Biochemist: This site on an ASCH domain-containing protein from a Chloroflexota bacterium sets an acidic helix beside loops rich in arginine and lysine. How does an antibody Fv satisfy both and repay the cost of stripping away their water?

Target: MTSVTEGSMEKLVLAITAEHADALLDGTRAADHRTSPPAHLPAKAYLAVVGTGTVVGECVLGERSGRTKAGWTLPVTKARRYKRPRPVADFGLQKIPRSFRYV

Starting Fv: VH: QVQLQQSGAELVKPGASVKLSCTPSGFSDDNYTIQWVKQRPEQGLEWIGRIFMTDGSTKYDPKFQGKATITADTSSNTAYLQLSSLTSEDTAVYYCASNGRESEEPVPRVYWGQGTTVTVSS VL: DIEMTQSPSSLGVSVGEKVTMSCKSSQNLSDGDPNLPLLAWYQQKPGQSPKLLIYWGSTRYSGVPDRFTGTGSGTDFTLTISSVKAEDLAVYYCQQSLTSVLTFGAGTKLELK

The two are predicted to dock like this:
């Protein structure tokens, strides 16, 4: 059994395109890039696909690992796709946030 | 050890359809994709599309829409590629390949099947 | 679709030579970080399935010898074999994964002189 601190870390819903979510979930992308990153990292991130009202999977966003012209690089680990998309309401939100929201 | 076992060679007539299979083994869960790649004789690799084994979600290269249909059967842990309205242009080796993640590291896990030869002849 | 252009199409070499091959994409393959381009290199030996050599432009896949080096960023990428062995004779393909529709280059065939 792998020891993880996920139960103690902050949780957020992350707004994301379907294309970007698929790439994080299948390992082709290593990181999420944001101009205004979450203040409290690492965090459990629920991947909410814009335009769908649903969360398709989850991952862990790591501490900021670099800064580029496009913003901050947030390493992604422990990505897992759900067998069924879940409505964002299951995570305590009425709609998908503009970028992210702690829950 | 992860392996991708593909179905055997197919000899088919123009206008027919064929359904190829790819059966992964050695994965600890279904958190990966199966991708399909075409290679015509003496030619390069063409990506057809992929399917998430988790939920059956697909994506295709537009030039294969209408030609290729990718499905999966979660009970048999098998992905399929169906090719319709076969022509001589469909004569090729078809590979399946997996892509997935290890839980602790942001690195890809990539495995390839042995390939299935499809020959379309009159 | 992102177009991938490889050059040369074939390359004759002797064992022990250093070889370099090029892959150019029609779009910048940076995923927000120019040090982690979404560009992979595959090796396909005669009669075999492709094998992943390099991902993210320069990171060697598990088990790949250090004589294989990927470099480049943006739209221009290079695979270098520092001292060719007979077992390296193959076709080498680059692949972009920036978009959800993946694209291979046409390949560079490495063969003996």
């Amino acid at each position: 059994m792998t020891s993880v601190t996920e139960g103690s870390m902050e949780k957020l819903v992350l707004a994301i395109t379907a294309e970007h979510a698929d790439a994080l979930l299948d390992g082709t992308r290593a990181a999420d890039h944001r101009t205004s990153p979450p203040a409290h990292l690492p965090a459990k991130a629920y991947l909410a696909v814009v335009g769908t009202g649903t969360v398709v999977g989850e991952c862990v966003l790591g501490e900021r690992s670099g800064r580029t012209k496009a913003g901050w690089t947030l390493p992604v680990t422990k990505a897992r796709r759900y067998k069924r998309p879940r409505p964002v309401a299951d995570f305590g939100l009425q709609k998908i946030p503009r970028s992210f929201r702690y829950v | 050890q992860v392996q991708l076992q593909q179905s055997g060679a197919e000899l088919v007539k123009p206008g027919a359809s064929v359904k190829l299979s790819c059966t992964p083994s050695g994965f600890s869960d279904d958190n990966y994709t199966i991708q399909w790649v075409k290679q015509r004789p003496e030619q390069g690799l063409e990506w057809i599309g992929r399917i998430f084994m988790t939920d059956g979600s697909t994506k295709y290269d537009p030039k294969f829409q209408g030609k290729a249909t990718i499905t999966a059967d979660t009970s048999s842990n098998t992905a399929y590629l169906q090719l319709s309205s076969l022509t001589s242009e469909d004569t090729a080796v078809y590979y399946c390949a997996s892509n997935g993640r290890e839980s602790e590291e942001p690195v890809p896990r990539v495995y390839w099947g042995q390939g299935t030869t499809v020959t379309v002849s009159s | 679709d992102i177009e991938m252009t490889q050059s040369p199409s074939s390359l004759g070499v002797s064992v022990g030579e250093k070889v370099t091959m090029s892959c150019k994409s029609s779009q910048n393959l940076s995923d927000g970080d120019p040090n982690l381009p979404l560009l992979a290199w595959y090796q396909q030996k005669p009669g075999q399935s492709p094998k992943l050599l390099i991902y993210w432009g320069s990171t060697r896949y598990s088990g790949v010898p250090d004589r294989f080096t990927g470099t480049g960023s943006g739209t221009d990428f290079t695979l270098t074999i520092s001292s060719v062995k007979a077992e390296d004779l193959a076709v080498y393909y680059c692949q972009q994964s920036l978009t959800s529709v993946l694209t291979f280059g046409a390949g560079t065939k490495l063969e003996l002189k």

Structural biologist: All structures and binding effects here are computed, not measured. Numbering is sequential along each chain. Antibody residues are marked heavy or light; the rest are the target's.

Biochemist: The first trial is heavy F52V, in CDR-H2. Is it predicted to out-bind the starting design?

Structural biologist: No, it falls far short. Heavy Phe52 rests against Asp22, Leu25, Asp26 and Arg81, spanning helix and basic loop. Valine is probably too small to do that, and no reliable pose emerges.

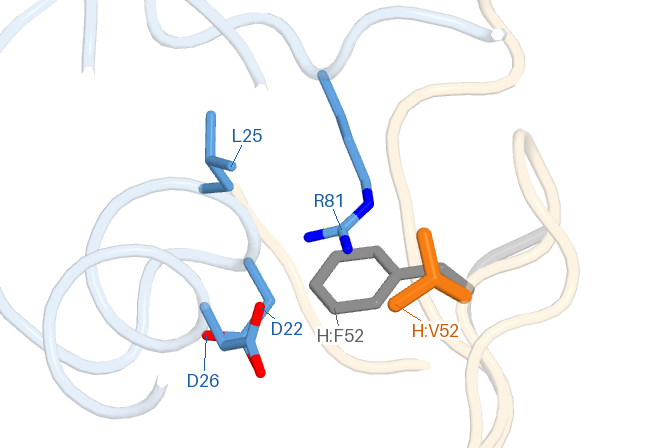
Heavy F52V laid onto the earlier pose near Asp22, Leu25, Asp26 and Arg81, with the old side chain gray, the new orange and target residues blue. These views use one predicted model apiece and draw its polar contacts as dashes; the text goes by what most predictions agree on, which may be fewer bonds.

Biochemist: Does heavy P106F with light S100K hold the target more tightly?

Structural biologist: Seemingly not; its predicted grip loosens. Light Lys100 trades a backbone hydrogen bond to Glu19 for a salt bridge, and heavy Phe106 reaches Pro75 and Thr77. But heavy Asn31 and heavy Ser103 lose hydrogen bonds to the backbone of Ala79 and Lys78, which may outweigh the gains.

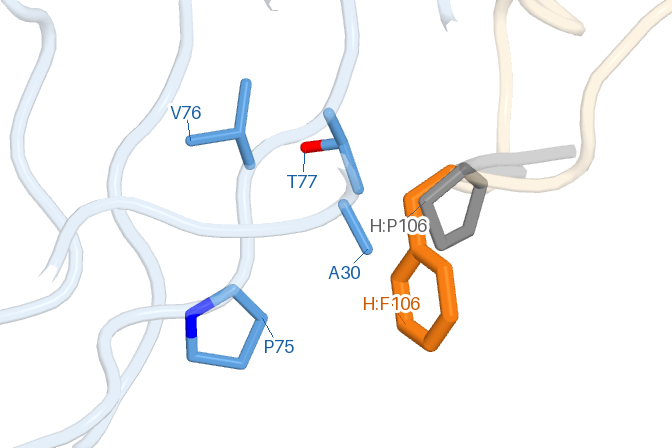
Heavy P106F with Ala30, Pro75, Val76 and Thr77.

Biochemist: Should we consider heavy D55V with heavy P108T a downgrade?

Structural biologist: Yes, a large predicted downgrade, with no trustworthy pose. Heavy Asp55 forms a salt bridge with Arg81 and lies against Lys83, whereas heavy Pro108 only grazes Gly27. I suspect the lost charge, though the substitutions aren't separated.

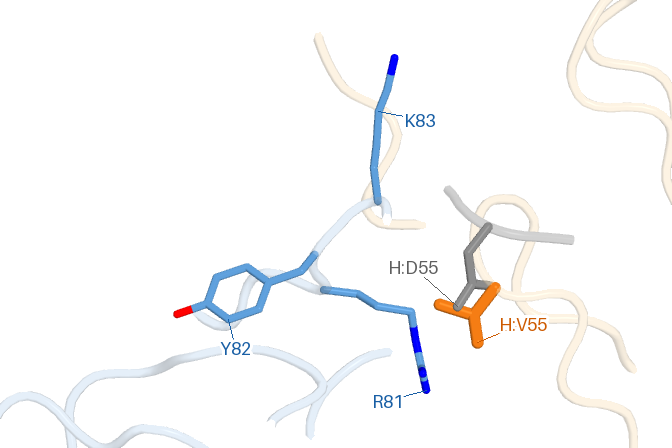
Heavy D55V with Arg81, Tyr82 and Lys83.

Biochemist: What's the verdict on heavy F52R with light L38M?

Structural biologist: Unfavourable, with far weaker predicted binding and no dependable pose. Arginine might suit the helix's aspartates, but it removes the ring and brings positive charge near Arg81. Replacing light Leu38, which touches Arg29, could also contribute.

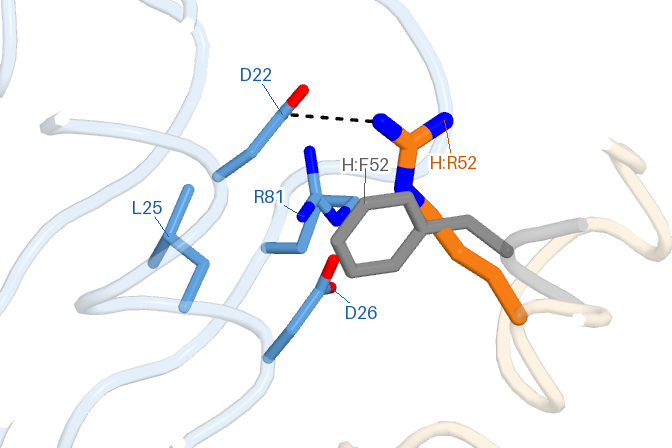
Heavy F52R with Asp22, Leu25, Asp26 and Arg81.

Biochemist: Is heavy F52W with heavy G100Q a neutral change?

Structural biologist: No, it's predicted to be beneficial, making this the best design so far. Heavy Trp52 keeps Leu25, Asp26 and Arg81, while heavy Gln100, like the glycine, only brushes Asp26. Heavy Arg101 gains a hydrogen bond to the Ala30 backbone, though some others disappear. A broader ring plausibly covers this surface better, but both substitutions go forward together.

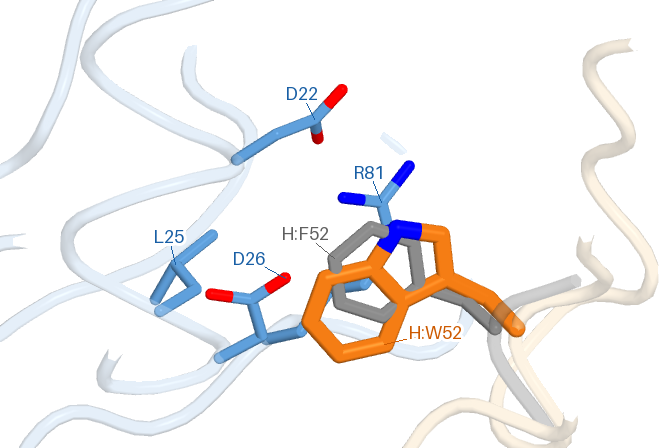
Heavy F52W with Asp22, Leu25, Asp26 and Arg81.

Biochemist: Does heavy R50T with heavy P106L strengthen the hold?

Structural biologist: No, predicted binding gets weaker. Heavy Arg50's salt bridge to Asp22 goes, although heavy Lys59 steps in. Heavy Leu106 contacts Val76 and Thr77 instead of Ala30, and heavy Arg101 loses contacts. Either substitution could be responsible.

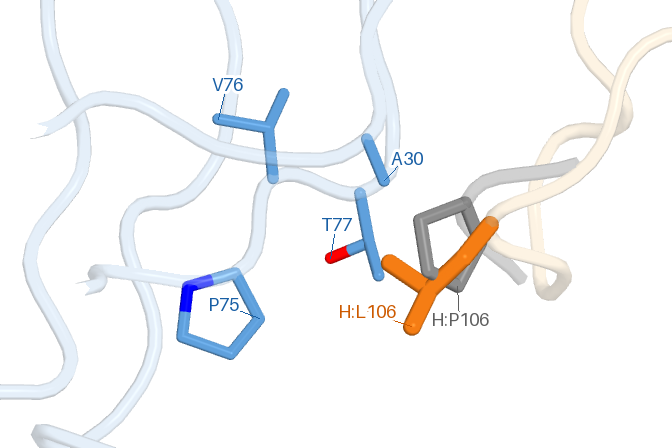
Heavy P106L with Ala30, Pro75, Val76 and Thr77.

Biochemist: Can heavy R101Y with heavy P106V out-bind the best design so far?

Structural biologist: No, it's predicted to fall far short, and its pose is uncertain. Heavy Arg101, in CDR-H3, hydrogen-bonds to the backbone of Leu24, Arg29, Ala30 and Val76. Tyrosine can hardly replace that fan of donors, and losing the proline may also loosen the loop.

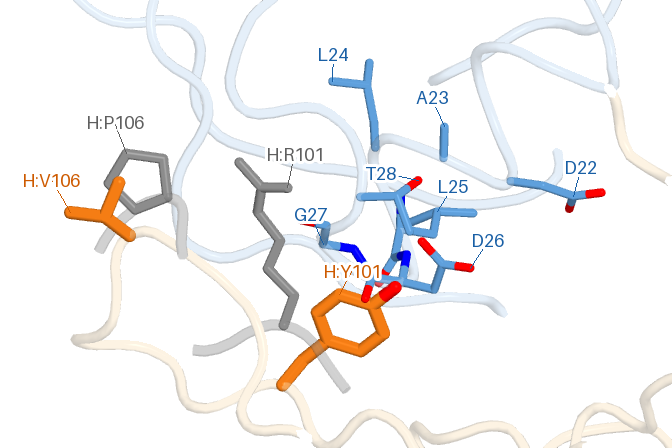
Heavy R101Y and P106V laid onto the earlier pose, with Asp22 through Thr28.

Biochemist: Does light S100R, in CDR-L3, grip more tightly?

Structural biologist: Seemingly not; its predicted grip stays similar, so the serine remains. Arginine exchanges a hydrogen bond to Glu19 for a salt bridge with Asp22 and touches Ala18. The new ion pair may only just repay its desolvation.

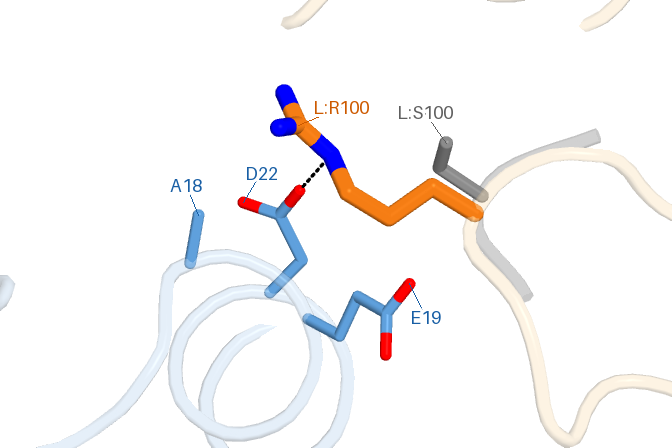
Light S100R with Ala18, Glu19 and Asp22.

Biochemist: Would light G32A with light P34I be a downgrade?

Structural biologist: Yes, a predicted downgrade. In CDR-L1, light Gly32 hydrogen-bonds to Thr68 through its backbone, and light Pro34 leans on the same residue. Both contacts vanish, and the replacements scarcely reach the target. Glycine and proline probably shape this turn.

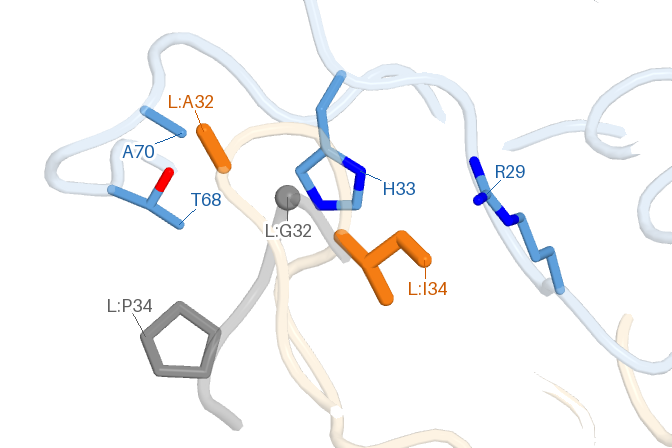
Light G32A and P34I with Arg29, His33, Thr68 and Ala70.

Biochemist: And the verdict on heavy Q100G with heavy V107K?

Structural biologist: Neutral. Predicted binding is essentially unchanged, and neither is kept. Heavy position 100 still only skims the target, and heavy 107 makes no lasting contact either way. This hints that the tryptophan mattered more than the glutamine earlier.

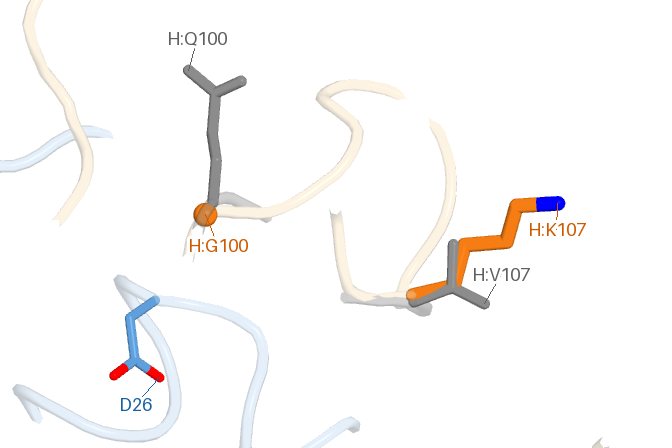
Heavy Q100G and V107K with Asp26.

Biochemist: Is heavy D55Y with light W56E neutral?

Structural biologist: No, it's predicted to be very detrimental, leaving no credible pose. The Arg81 salt bridge is again removed, along with the ring of light Trp56, which covers Thr28 and Ala30 and hydrogen-bonds to the Thr28 backbone. Either loss could be costly.

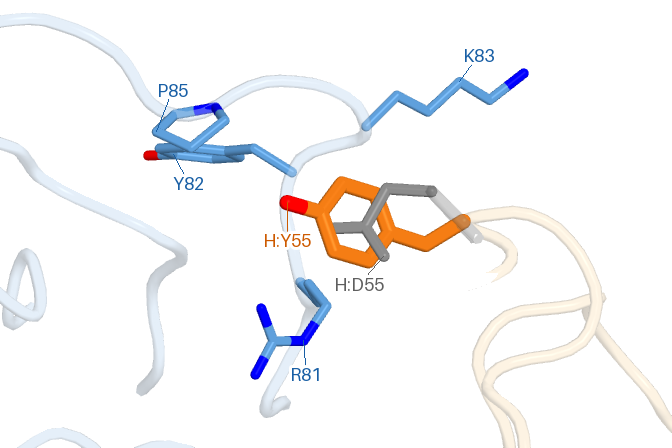
Heavy D55Y with Arg81, Tyr82, Lys83 and Pro85.

Biochemist: Does heavy S103Y strengthen the hold?

Structural biologist: Yes, it strengthens predicted binding and becomes the best design so far. Heavy Tyr103 preserves the backbone-to-backbone hydrogen bond with Lys78 and adds packing against that residue. An aromatic face is a good partner for lysine's long hydrocarbon stem, which likely explains the gain.

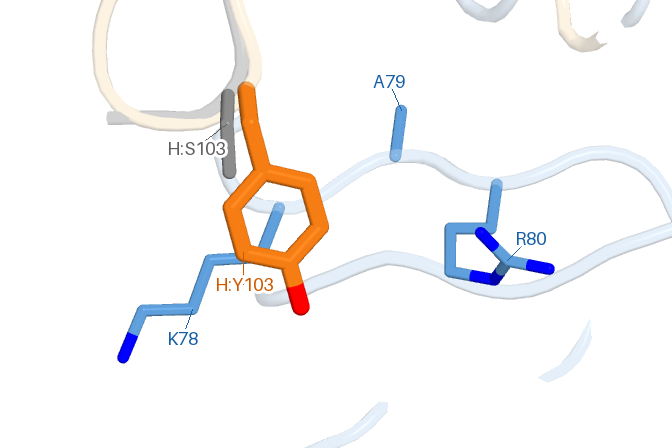
Heavy S103Y with Lys78, Ala79 and Arg80.

Biochemist: Can heavy R101P with heavy P106I out-bind that design?

Structural biologist: No, it falls far short in the prediction. Heavy Pro101 still touches Leu25, Asp26 and Gly27, but cannot donate arginine's hydrogen bonds. Heavy Ile106's new packing on Pro75, Val76 and Thr77 apparently doesn't compensate.

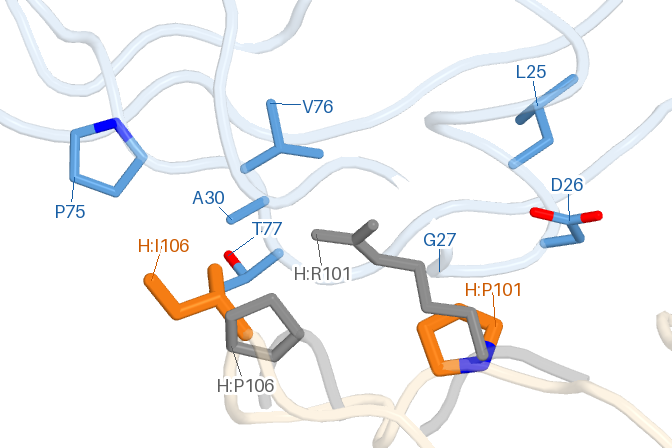
Heavy R101P and P106I with Leu25, Asp26, Gly27, Ala30, Pro75, Val76 and Thr77.

Biochemist: Does heavy Y103K hold on more tightly?

Structural biologist: Seemingly not; the modelled grip loosens. The backbone bond to Lys78 survives but the packing goes, supporting a role for the ring. Positive charge beside Lys78 and Arg80 may also be unwelcome.

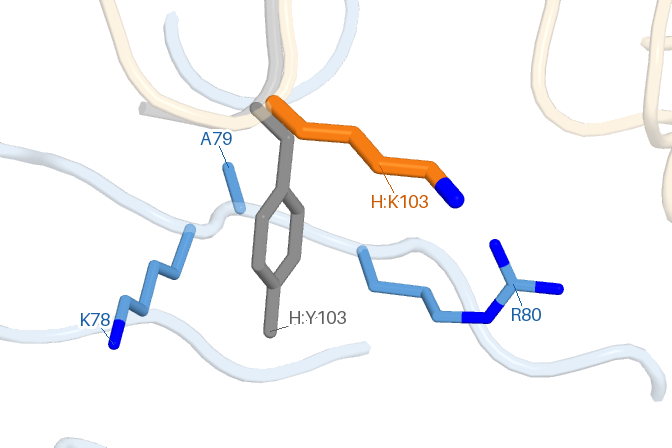
Heavy Y103K with Lys78, Ala79 and Arg80.

Biochemist: Should heavy E105K with heavy P108L count as a downgrade?

Structural biologist: No, a predicted upgrade, and now the best design so far. Heavy Leu108 settles onto Gly27, which the proline only grazed; having no side chain, glycine leaves room for close approach. Light Trp56 gains a hydrogen bond to the Gly27 backbone, while some Asp26 contacts go. Neither residue at heavy 105 steadily touches the target, so contacts can't explain any part it plays.

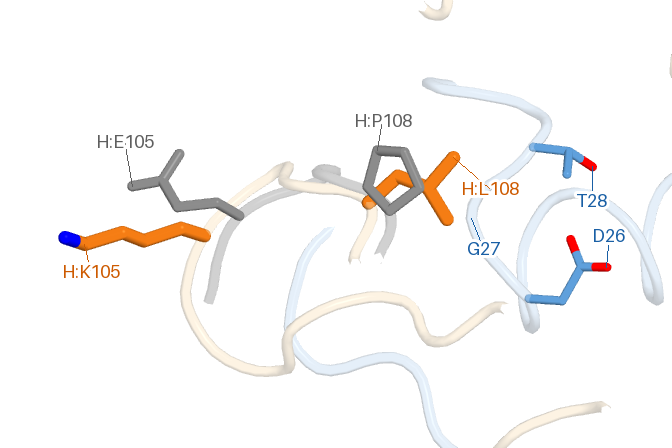
Heavy P108L and E105K with Asp26, Gly27 and Thr28.

Biochemist: What's the verdict on heavy R101Q with light L36F?

Structural biologist: Unfavourable, with much weaker predicted binding. Heavy Gln101 keeps the Val76 hydrogen bond and finds Asp26 and Ala79, but loses Leu24, Arg29 and Ala30. A shorter, neutral donor seems a poor stand-in. Light Phe36 also gives up leucine's contact with Ala30.

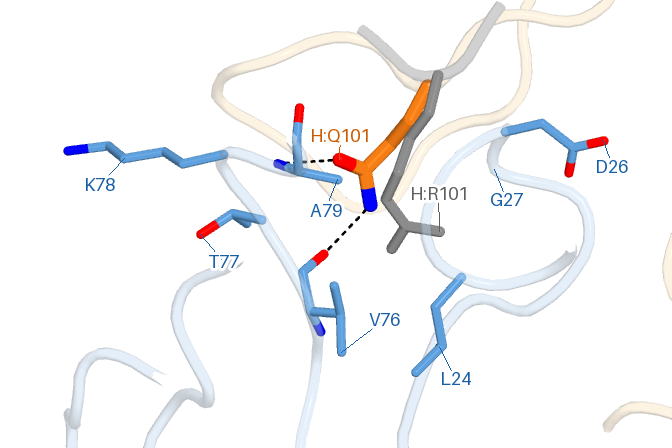
Heavy R101Q with Leu24, Asp26, Gly27 and Val76 through Ala79.

Biochemist: Is heavy R101Y with light W56M neutral?

Structural biologist: No, it's computed to be strongly detrimental. Heavy Tyr101 retains only the Val76 hydrogen bond and lies along Thr77 to Ala79. Light Met56 still touches Ala30 but loses tryptophan's bonds to the Gly27 and Thr28 backbone. Both changes strip donors from the same target loop, which probably explains the drop.

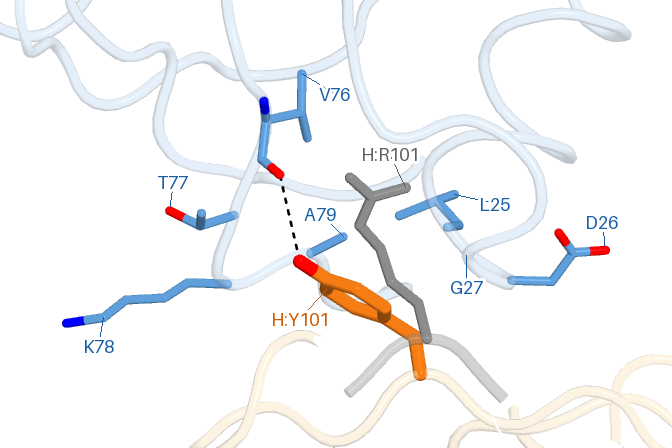
Heavy R101Y with Leu25 through Gly27 and Val76 through Ala79.

Biochemist: Which design is best overall?

Structural biologist: The one carrying heavy F52W, G100Q, S103Y, E105K and P108L, with the light chain unchanged. Its modelled interface is confident, and it's predicted to bind far better than the start.

Final Fv: VH: QVQLQQSGAELVKPGASVKLSCTPSGFSDDNYTIQWVKQRPEQGLEWIGRIWMTDGSTKYDPKFQGKATITADTSSNTAYLQLSSLTSEDTAVYYCASNQREYEKPVLRVYWGQGTTVTVSS VL: DIEMTQSPSSLGVSVGEKVTMSCKSSQNLSDGDPNLPLLAWYQQKPGQSPKLLIYWGSTRYSGVPDRFTGTGSGTDFTLTISSVKAEDLAVYYCQQSLTSVLTFGAGTKLELK

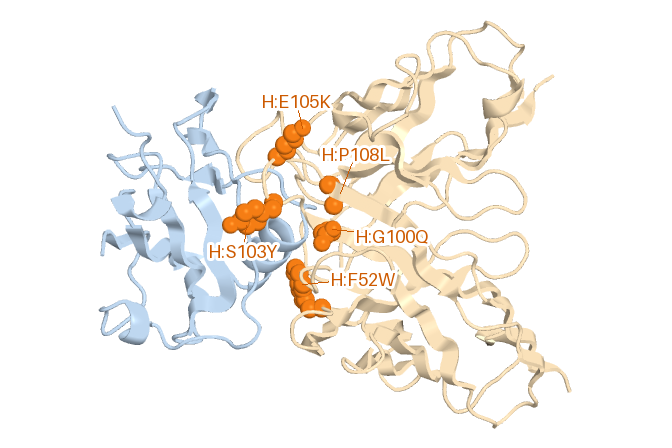
The final complex, target pale blue and binder pale orange, with side chains that differ from the start as orange spheres.

Biochemist: So what does this target want?

Structural biologist: The predictions favor hydrogen-bond donors for its exposed backbone, above all arginine at heavy 101, supported by tryptophan at light 56. They favor aromatic rings against its long side chains: tryptophan at heavy 52, between the helix and Arg81, and tyrosine at heavy 103, on Lys78 and Arg80. Leucine at heavy 108 seems to suit Gly27.

Complementary charges surround these. Heavy Asp29, Asp30 and Asp55 meet Arg80, Lys83 and Arg81 respectively, light Asp31 meets Arg29, and heavy Arg50 meets Asp22.

The predictions argue against a small side chain at heavy 52 and lysine at heavy 103, and an extra salt bridge from light 100 brings no clear gain. They also discourage replacing heavy Arg101, heavy Asp55, heavy Pro106, light Trp56 or light Gly32 and Pro34, though each of those changes only alongside another substitution, so their individual weight remains an inference.